Helical minibinder designs against a Saccharothrix carrier domain

The starting design is a 91-residue minibinder that lays its first and third helices against a carrier domain-containing protein from an unclassified Saccharothrix. All structures and effects on binding described here are computed, and none has been tested by experiment.

Target sequence: MSTDPDIEHEIRKIIEVDLRWPVSQGELTSATKLGQDGLNLDSVMIIEFGIRVEQRFQTQFSDEEILGLADRTVGETAEYLRQRLADRS

Starting binder sequence: DEDEREEAEKIIIKLLEKFFKRKEDKFKDLRRSLSDSDYEEFQEALIDEVRKTIDKVKKHNIKDKDIILLFLVKLFRKIFKIIERFEKLIQ

Predicted starting complex, target first:
């Protein structure tokens, strides 16, 4: 079963590699928000992020859940994924 | 009304332009790797889905930006499936 640190690592990889978003050292922590007051990913990047998370973790968000990721931190996203994946196992 | 429907279309097109610019290296790779006919099919598939989305937003007089974004989620799911489908042809 994946832990929150493993899930946060995969989330960081999606942001840095799949989205090609440059992240300064120390900028991306568990408390970092994806949207406003954090990474400032725009709406289209939030949509791409959500779809990439679905693919990486073989899960499916509702469309509203994808848009809601803009209001979450990296850690909140990872915890939600951990619970979702645990419920499936 | 007509002015508000044109504004929603402009929002969608502007966001799509940002996406396609960010992905331009991917599209250049596809252009180099696919046959001319496969790349034409790829472009037609993308254009068809974009047109369908814009038509739905205009037909239903959708003006709320949050609702427009929900249509964009559906559109981008289709766009990524199209990209994946044509990437498999490069094998």

On the binder's third helix, L69, L70, V73, F76 and F80 cover a largely nonpolar strip of the target that includes V44, I47, I51, I66 and L67. Binder K74 pairs with target D63, while binder R77 lies against target I51, forms salt bridges with E54 and D63, and hydrogen-bonds to the F61 backbone. From the binder's first helix, L15 and F19 meet target V44, and R22 and K23 pair with target E48, though K23 also sits near the like-charged target R52. All mutations are in the binder.

1. With D25E, L69V, F76W and F80N, the design is probably a far worse binder than the start. The model finds no reliable placement for it. Binder L69, F76 and F80 had covered the strip from target L67 to I51, so shrinking one, enlarging another and making the third polar may spoil the fit.

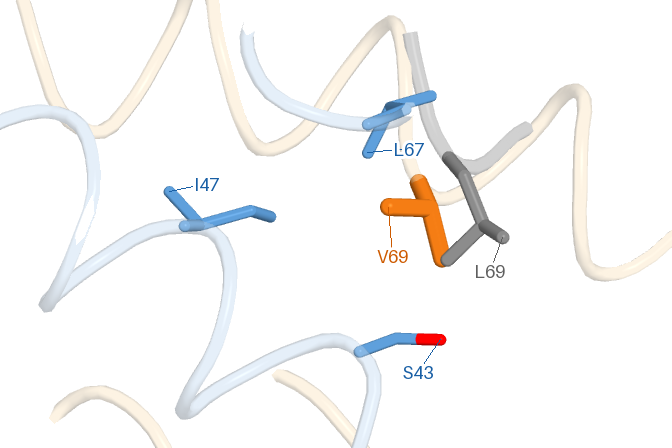
L69V near target S43, I47 and L67, with the old side chain gray, the new one orange and target residues blue. Only one of the repeated predictions is pictured each time, with dashes for its possible hydrogen bonds; some don't hold up in repeat predictions, and the text doesn't count them.

2. If the starting binder acquires L70N, V73R, K74N and F76N, the complex is expected to be much less stable. Its arrangement becomes uncertain. Binder V73 had nestled among target I47, D63, I66 and L67, a space that probably suits a long, charged arginine poorly. The asparagines also replace nonpolar side chains and the lysine that paired with target D63.

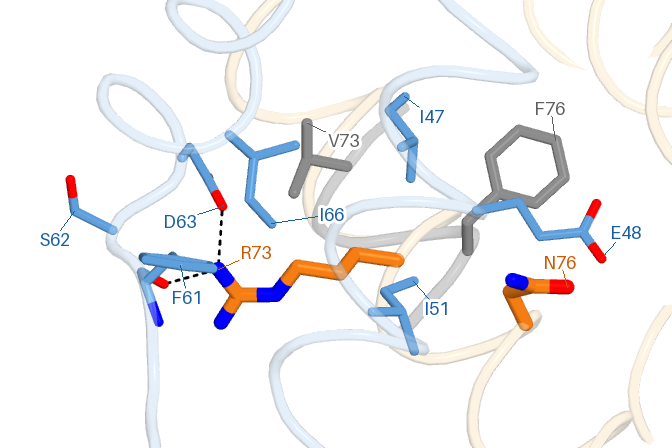
V73R and F76N, with target I47, I51, D63 and I66.

3. As a result of R77V and F80L, predicted affinity falls far below that of the start. No dependable binding geometry emerges. Valine cannot reproduce the arginine's bonds to target E54, D63 and F61, which is a plausible cause, although the change beside target E48 and I51 may contribute.

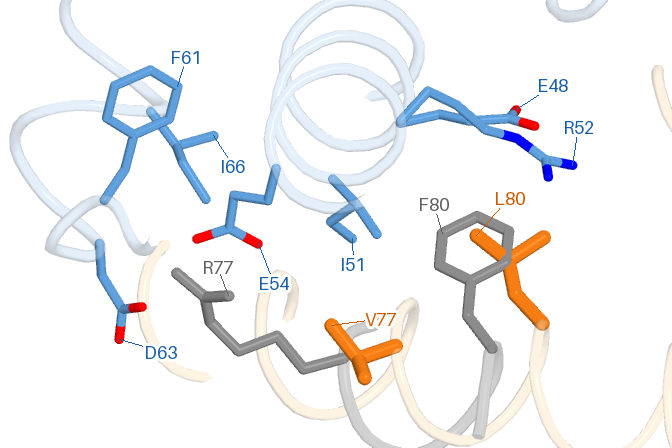
R77V and F80L, with target I51, E54, F61 and D63.

4. For K23V, K74G, F76Y and F80V, the computed verdict is destabilizing for binding relative to the start. Binder positions 23 and 74 lose their salt bridges to target E48 and D63. Binder V80 only grazes target Q55, and binder R77 loses its contact with I51. Binder Y76 shifts from target V44 toward E48 and I51. New contacts from binder K18 to target V44 and binder R22 to the target L19 backbone apparently do not compensate.

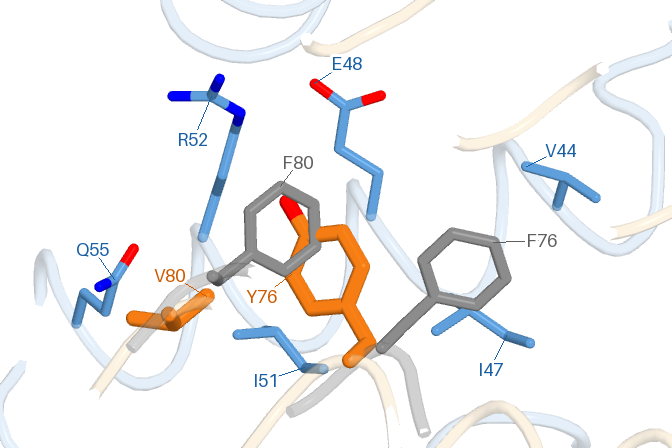
F76Y and F80V, with target V44, I47, I51 and Q55.

5. According to the prediction, the L70W, K74Y variant binds far worse than the starting design. Leucine had fitted against target D63, E64 and L67, whereas the larger tryptophan only skims them. Tyrosine gives up the salt bridge to target D63, and binder L69 loses target S43. This edge seems to take aromatic bulk poorly, at least at both positions together.

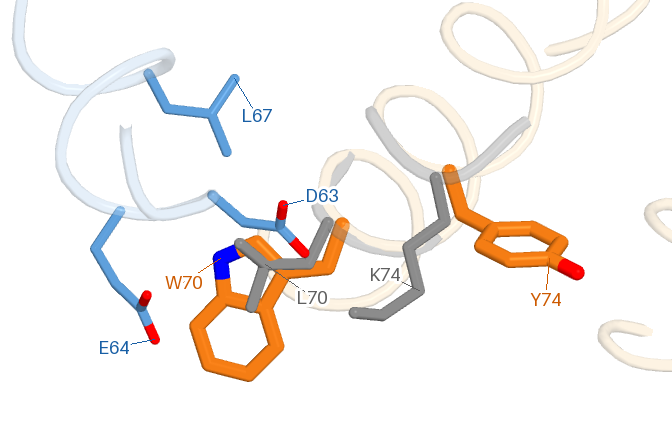
L70W and K74Y, with target D63, E64 and L67.

6. The combination R22K, K23M, F76Y and R77K probably makes a much weaker binder than the start. Binder M23 loses the pairing with target E48, but K22, Y76 and K77 retain their predecessors' contacts. Binder K22 and K18 even add contacts with target M45 and V44, respectively. The contacts do not explain so large a drop.

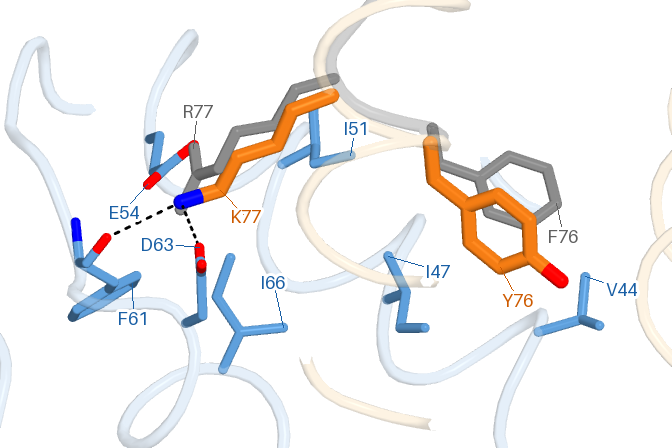
R77K and F76Y, with target I47, E54, F61 and D63.

7. Given K23L, L72Y, F76M and R77P, the modeled complex is far less stable than the starting one. The binder cannot be placed with confidence. Proline removes the arginine's bonds to target E54, D63 and F61 and tends to disrupt a helix, while leucine cannot pair with target E48.

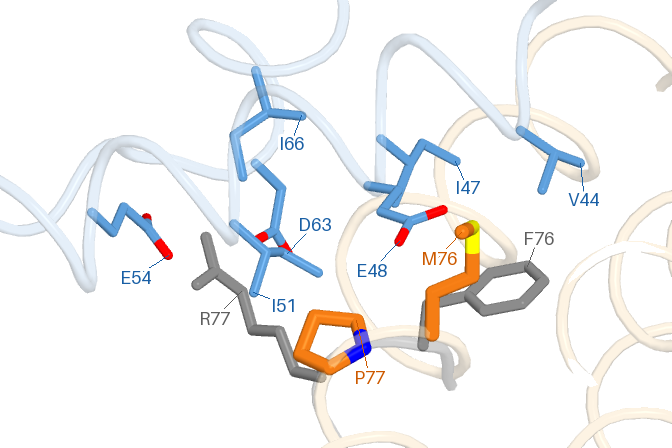
R77P and F76M, with the variant laid onto the earlier design's pose beside target I47, I51, E54 and D63.

8. F76W and R77K sharply reduce predicted affinity from the starting level. Tryptophan still meets target V44 and I47, and lysine keeps the salt bridges but loses the hydrogen bond to the target F61 backbone. That bond cannot be the whole explanation, since design 6 retains it and also fares badly. Both designs combine lysine at 77 with a larger ring at 76, leaving those effects unresolved.

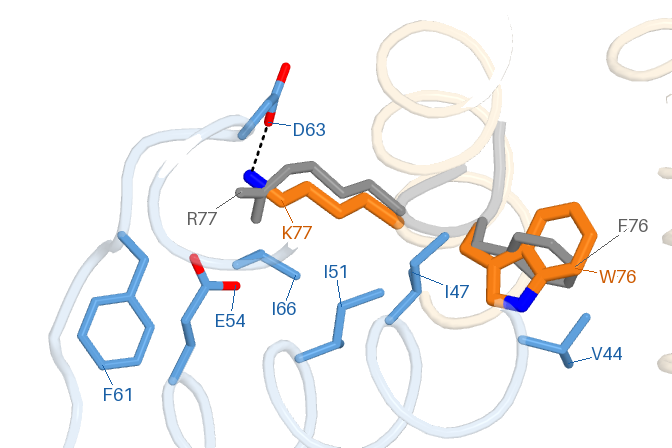
R77K and F76W, with target V44, I47, E54, F61 and D63.

9. The pair F76W and R77F is computed to be strongly destabilizing for binding compared with the start. Unlike design 8, it has no credible docked position. The two differ only at binder position 77, suggesting that a positive charge facing target E54 and D63 helps hold the binder in place.

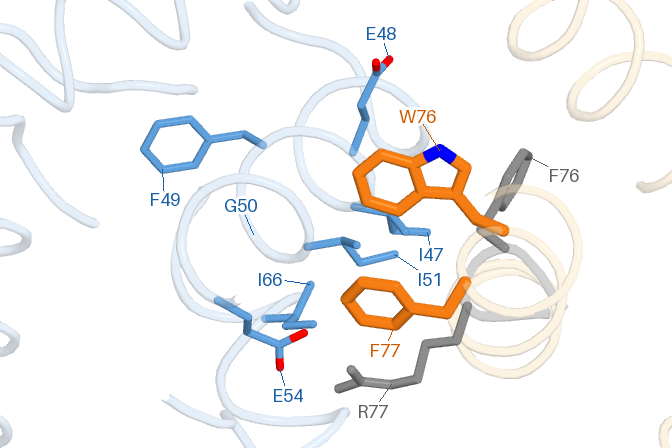
R77F and F76W, with the variant laid onto the earlier design's pose beside target I47, I51 and E54.

10. The model expects the L15M, R22M, L69A, R77Y variant to bind far worse than the start. Its orientation is unresolved. The binder loses arginines that paired with target E48, E54 and D63, and alanine offers less surface to target L67, so several causes are possible.

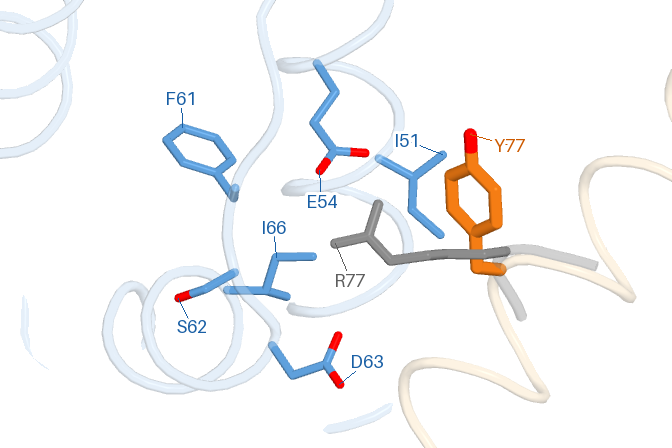
R77Y, with target I51, E54, F61 and D63.

11. With F80M and E84D, the design is probably a better binder than the start. Methionine keeps the contacts with target E48 and I51 and adds R52, perhaps because a flexible chain follows this surface more closely than a ring. Binder D84 brushes target Q55, where glutamate had no lasting contact, and binder R22 gains a hydrogen bond to the target L19 backbone. Neither mutation is isolated, and both carry forward in the best design so far.

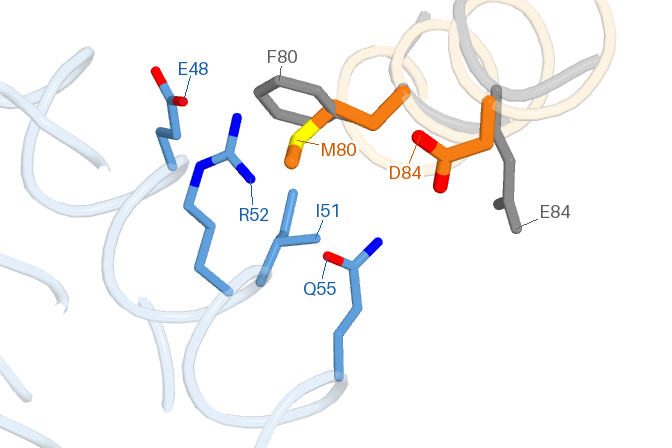
F80M and E84D, with target E48, I51, R52 and Q55.

12. If design 11 acquires D64S and V73T, the complex is predicted to be less stable. Binder position 64, in a loop, stays clear of the target either way. Threonine keeps target I47, D63 and I66 but loses L67. It resembles valine in size, so the likely cost is placing a hydroxyl in a mostly nonpolar site.

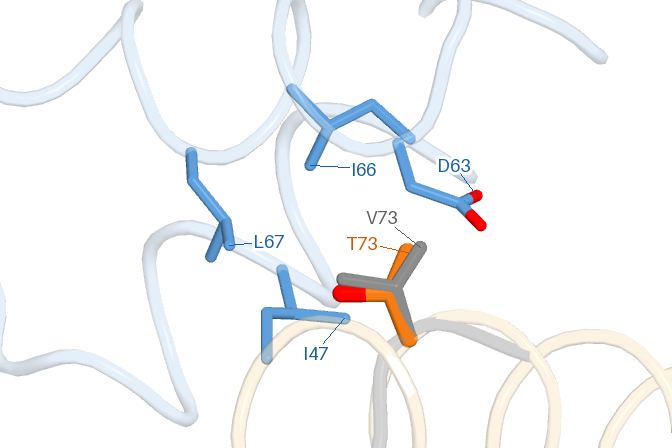
V73T, with target I47, D63, I66 and L67.

13. After K18H and D84T, predicted affinity holds at about the level of design 11. Binder position 18 trades a salt bridge with target D42 for contact with V44, and position 84 loses its light touch on target Q55. These peripheral changes may be minor or may offset each other. Neither is kept.

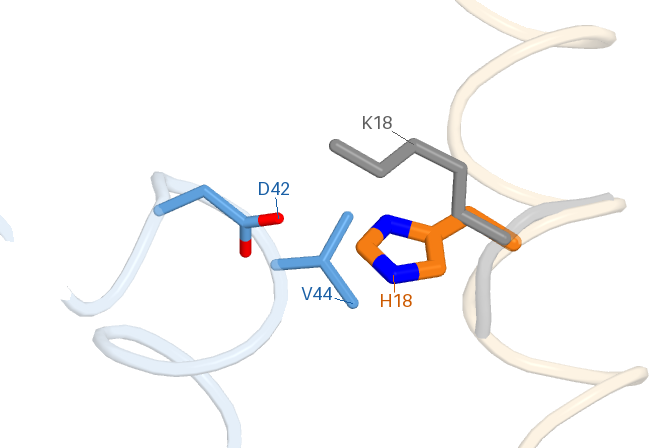
K18H, with target D42 and V44.

14. For F19R, K23R, V73L and D84N, the modeled verdict is strongly destabilizing for binding relative to design 11. No trustworthy complex results. Arginine puts a charge where binder F19 met the nonpolar target V44, and leucine may crowd the site between target I47 and L67.

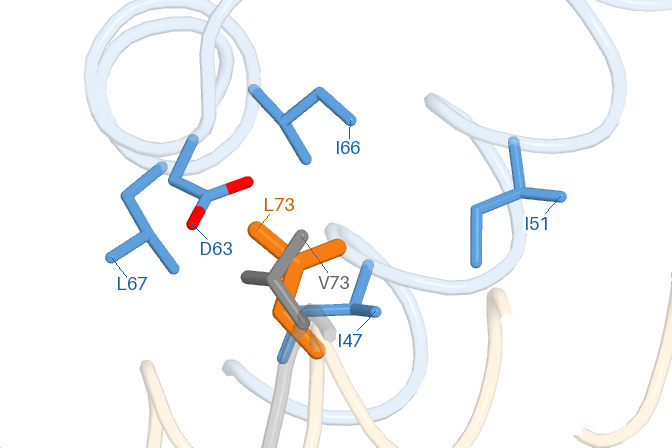
V73L, with target I47, I66 and L67.

15. According to the prediction, the D3K, K26T, D66Y, F76L variant binds better than design 11. Binder Y66 rests against target L67, which aspartate had hardly reached. The smaller binder L76 keeps target I47 but releases V44, while binder L72 settles against I47 and D84 forms a salt bridge with target R52. These gains may outweigh the lost contacts of binder R22 with target L19 and binder L69 with target S43. Binder positions 3 and 26 make no lasting contact. No single mutation can be credited, and all four join the best design so far.

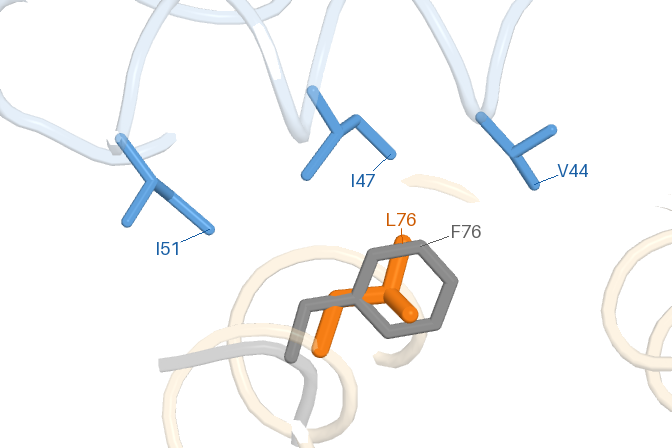
F76L, with target V44, I47 and I51.

16. Adding K23G, L70V, L76W and M80F probably gives a far worse binder than design 15. Glycine loses target E48, and the shorter valine keeps target D63 but loses E64 and L67. Binder W76 reaches target I51, F80 shifts from E48 toward Q55, and binder D84 no longer pairs with target R52. Regained contacts from binder K18 to target D42 and binder L69 to target S43 appear insufficient.

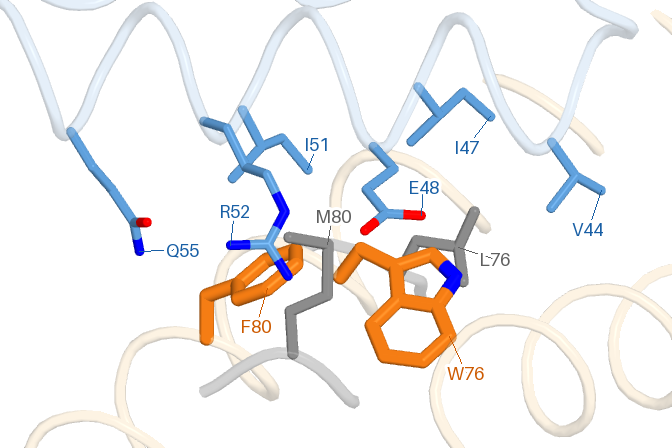
M80F and L76W, with target I47, I51, R52 and Q55.

Design 15 is the best overall, with a confidently modeled interface and better predicted binding than the start. It carries D3K, K26T, D66Y, F76L, F80M and E84D.

Final binder sequence: DEKEREEAEKIIIKLLEKFFKRKEDTFKDLRRSLSDSDYEEFQEALIDEVRKTIDKVKKHNIKDKYIILLFLVKLLRKIMKIIDRFEKLIQ

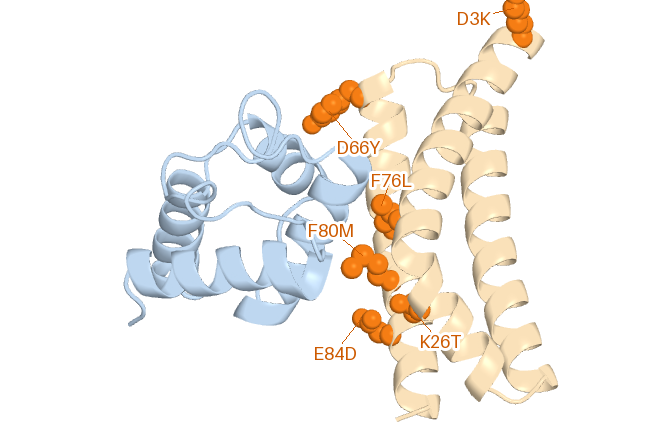
The final complex, with the target pale blue, the binder pale orange and side chains that differ from the start as orange spheres.

The predictions favor a close-fitting nonpolar face on the binder's third helix. That means valine at 73, leucines at 69, 70, 72 and 76, and tyrosine at 66 over target I47, I66 and L67, with methionine at 80 against target I51 and R52. Binder L15 and F19 cover target V44. Around this face, they favor complementary charges: binder R77 for target E54 and D63, K74 for D63, R22 and K23 for E48, and, less critically, D84 for R52.

The changes to avoid are replacing binder R77, removing the charges at 23 or 74, putting polar or larger side chains at 73, and using tryptophan or tyrosine at 76. Every design containing one of these is predicted to bind worse, though each also carries other mutations, so the individual preferences remain inferences.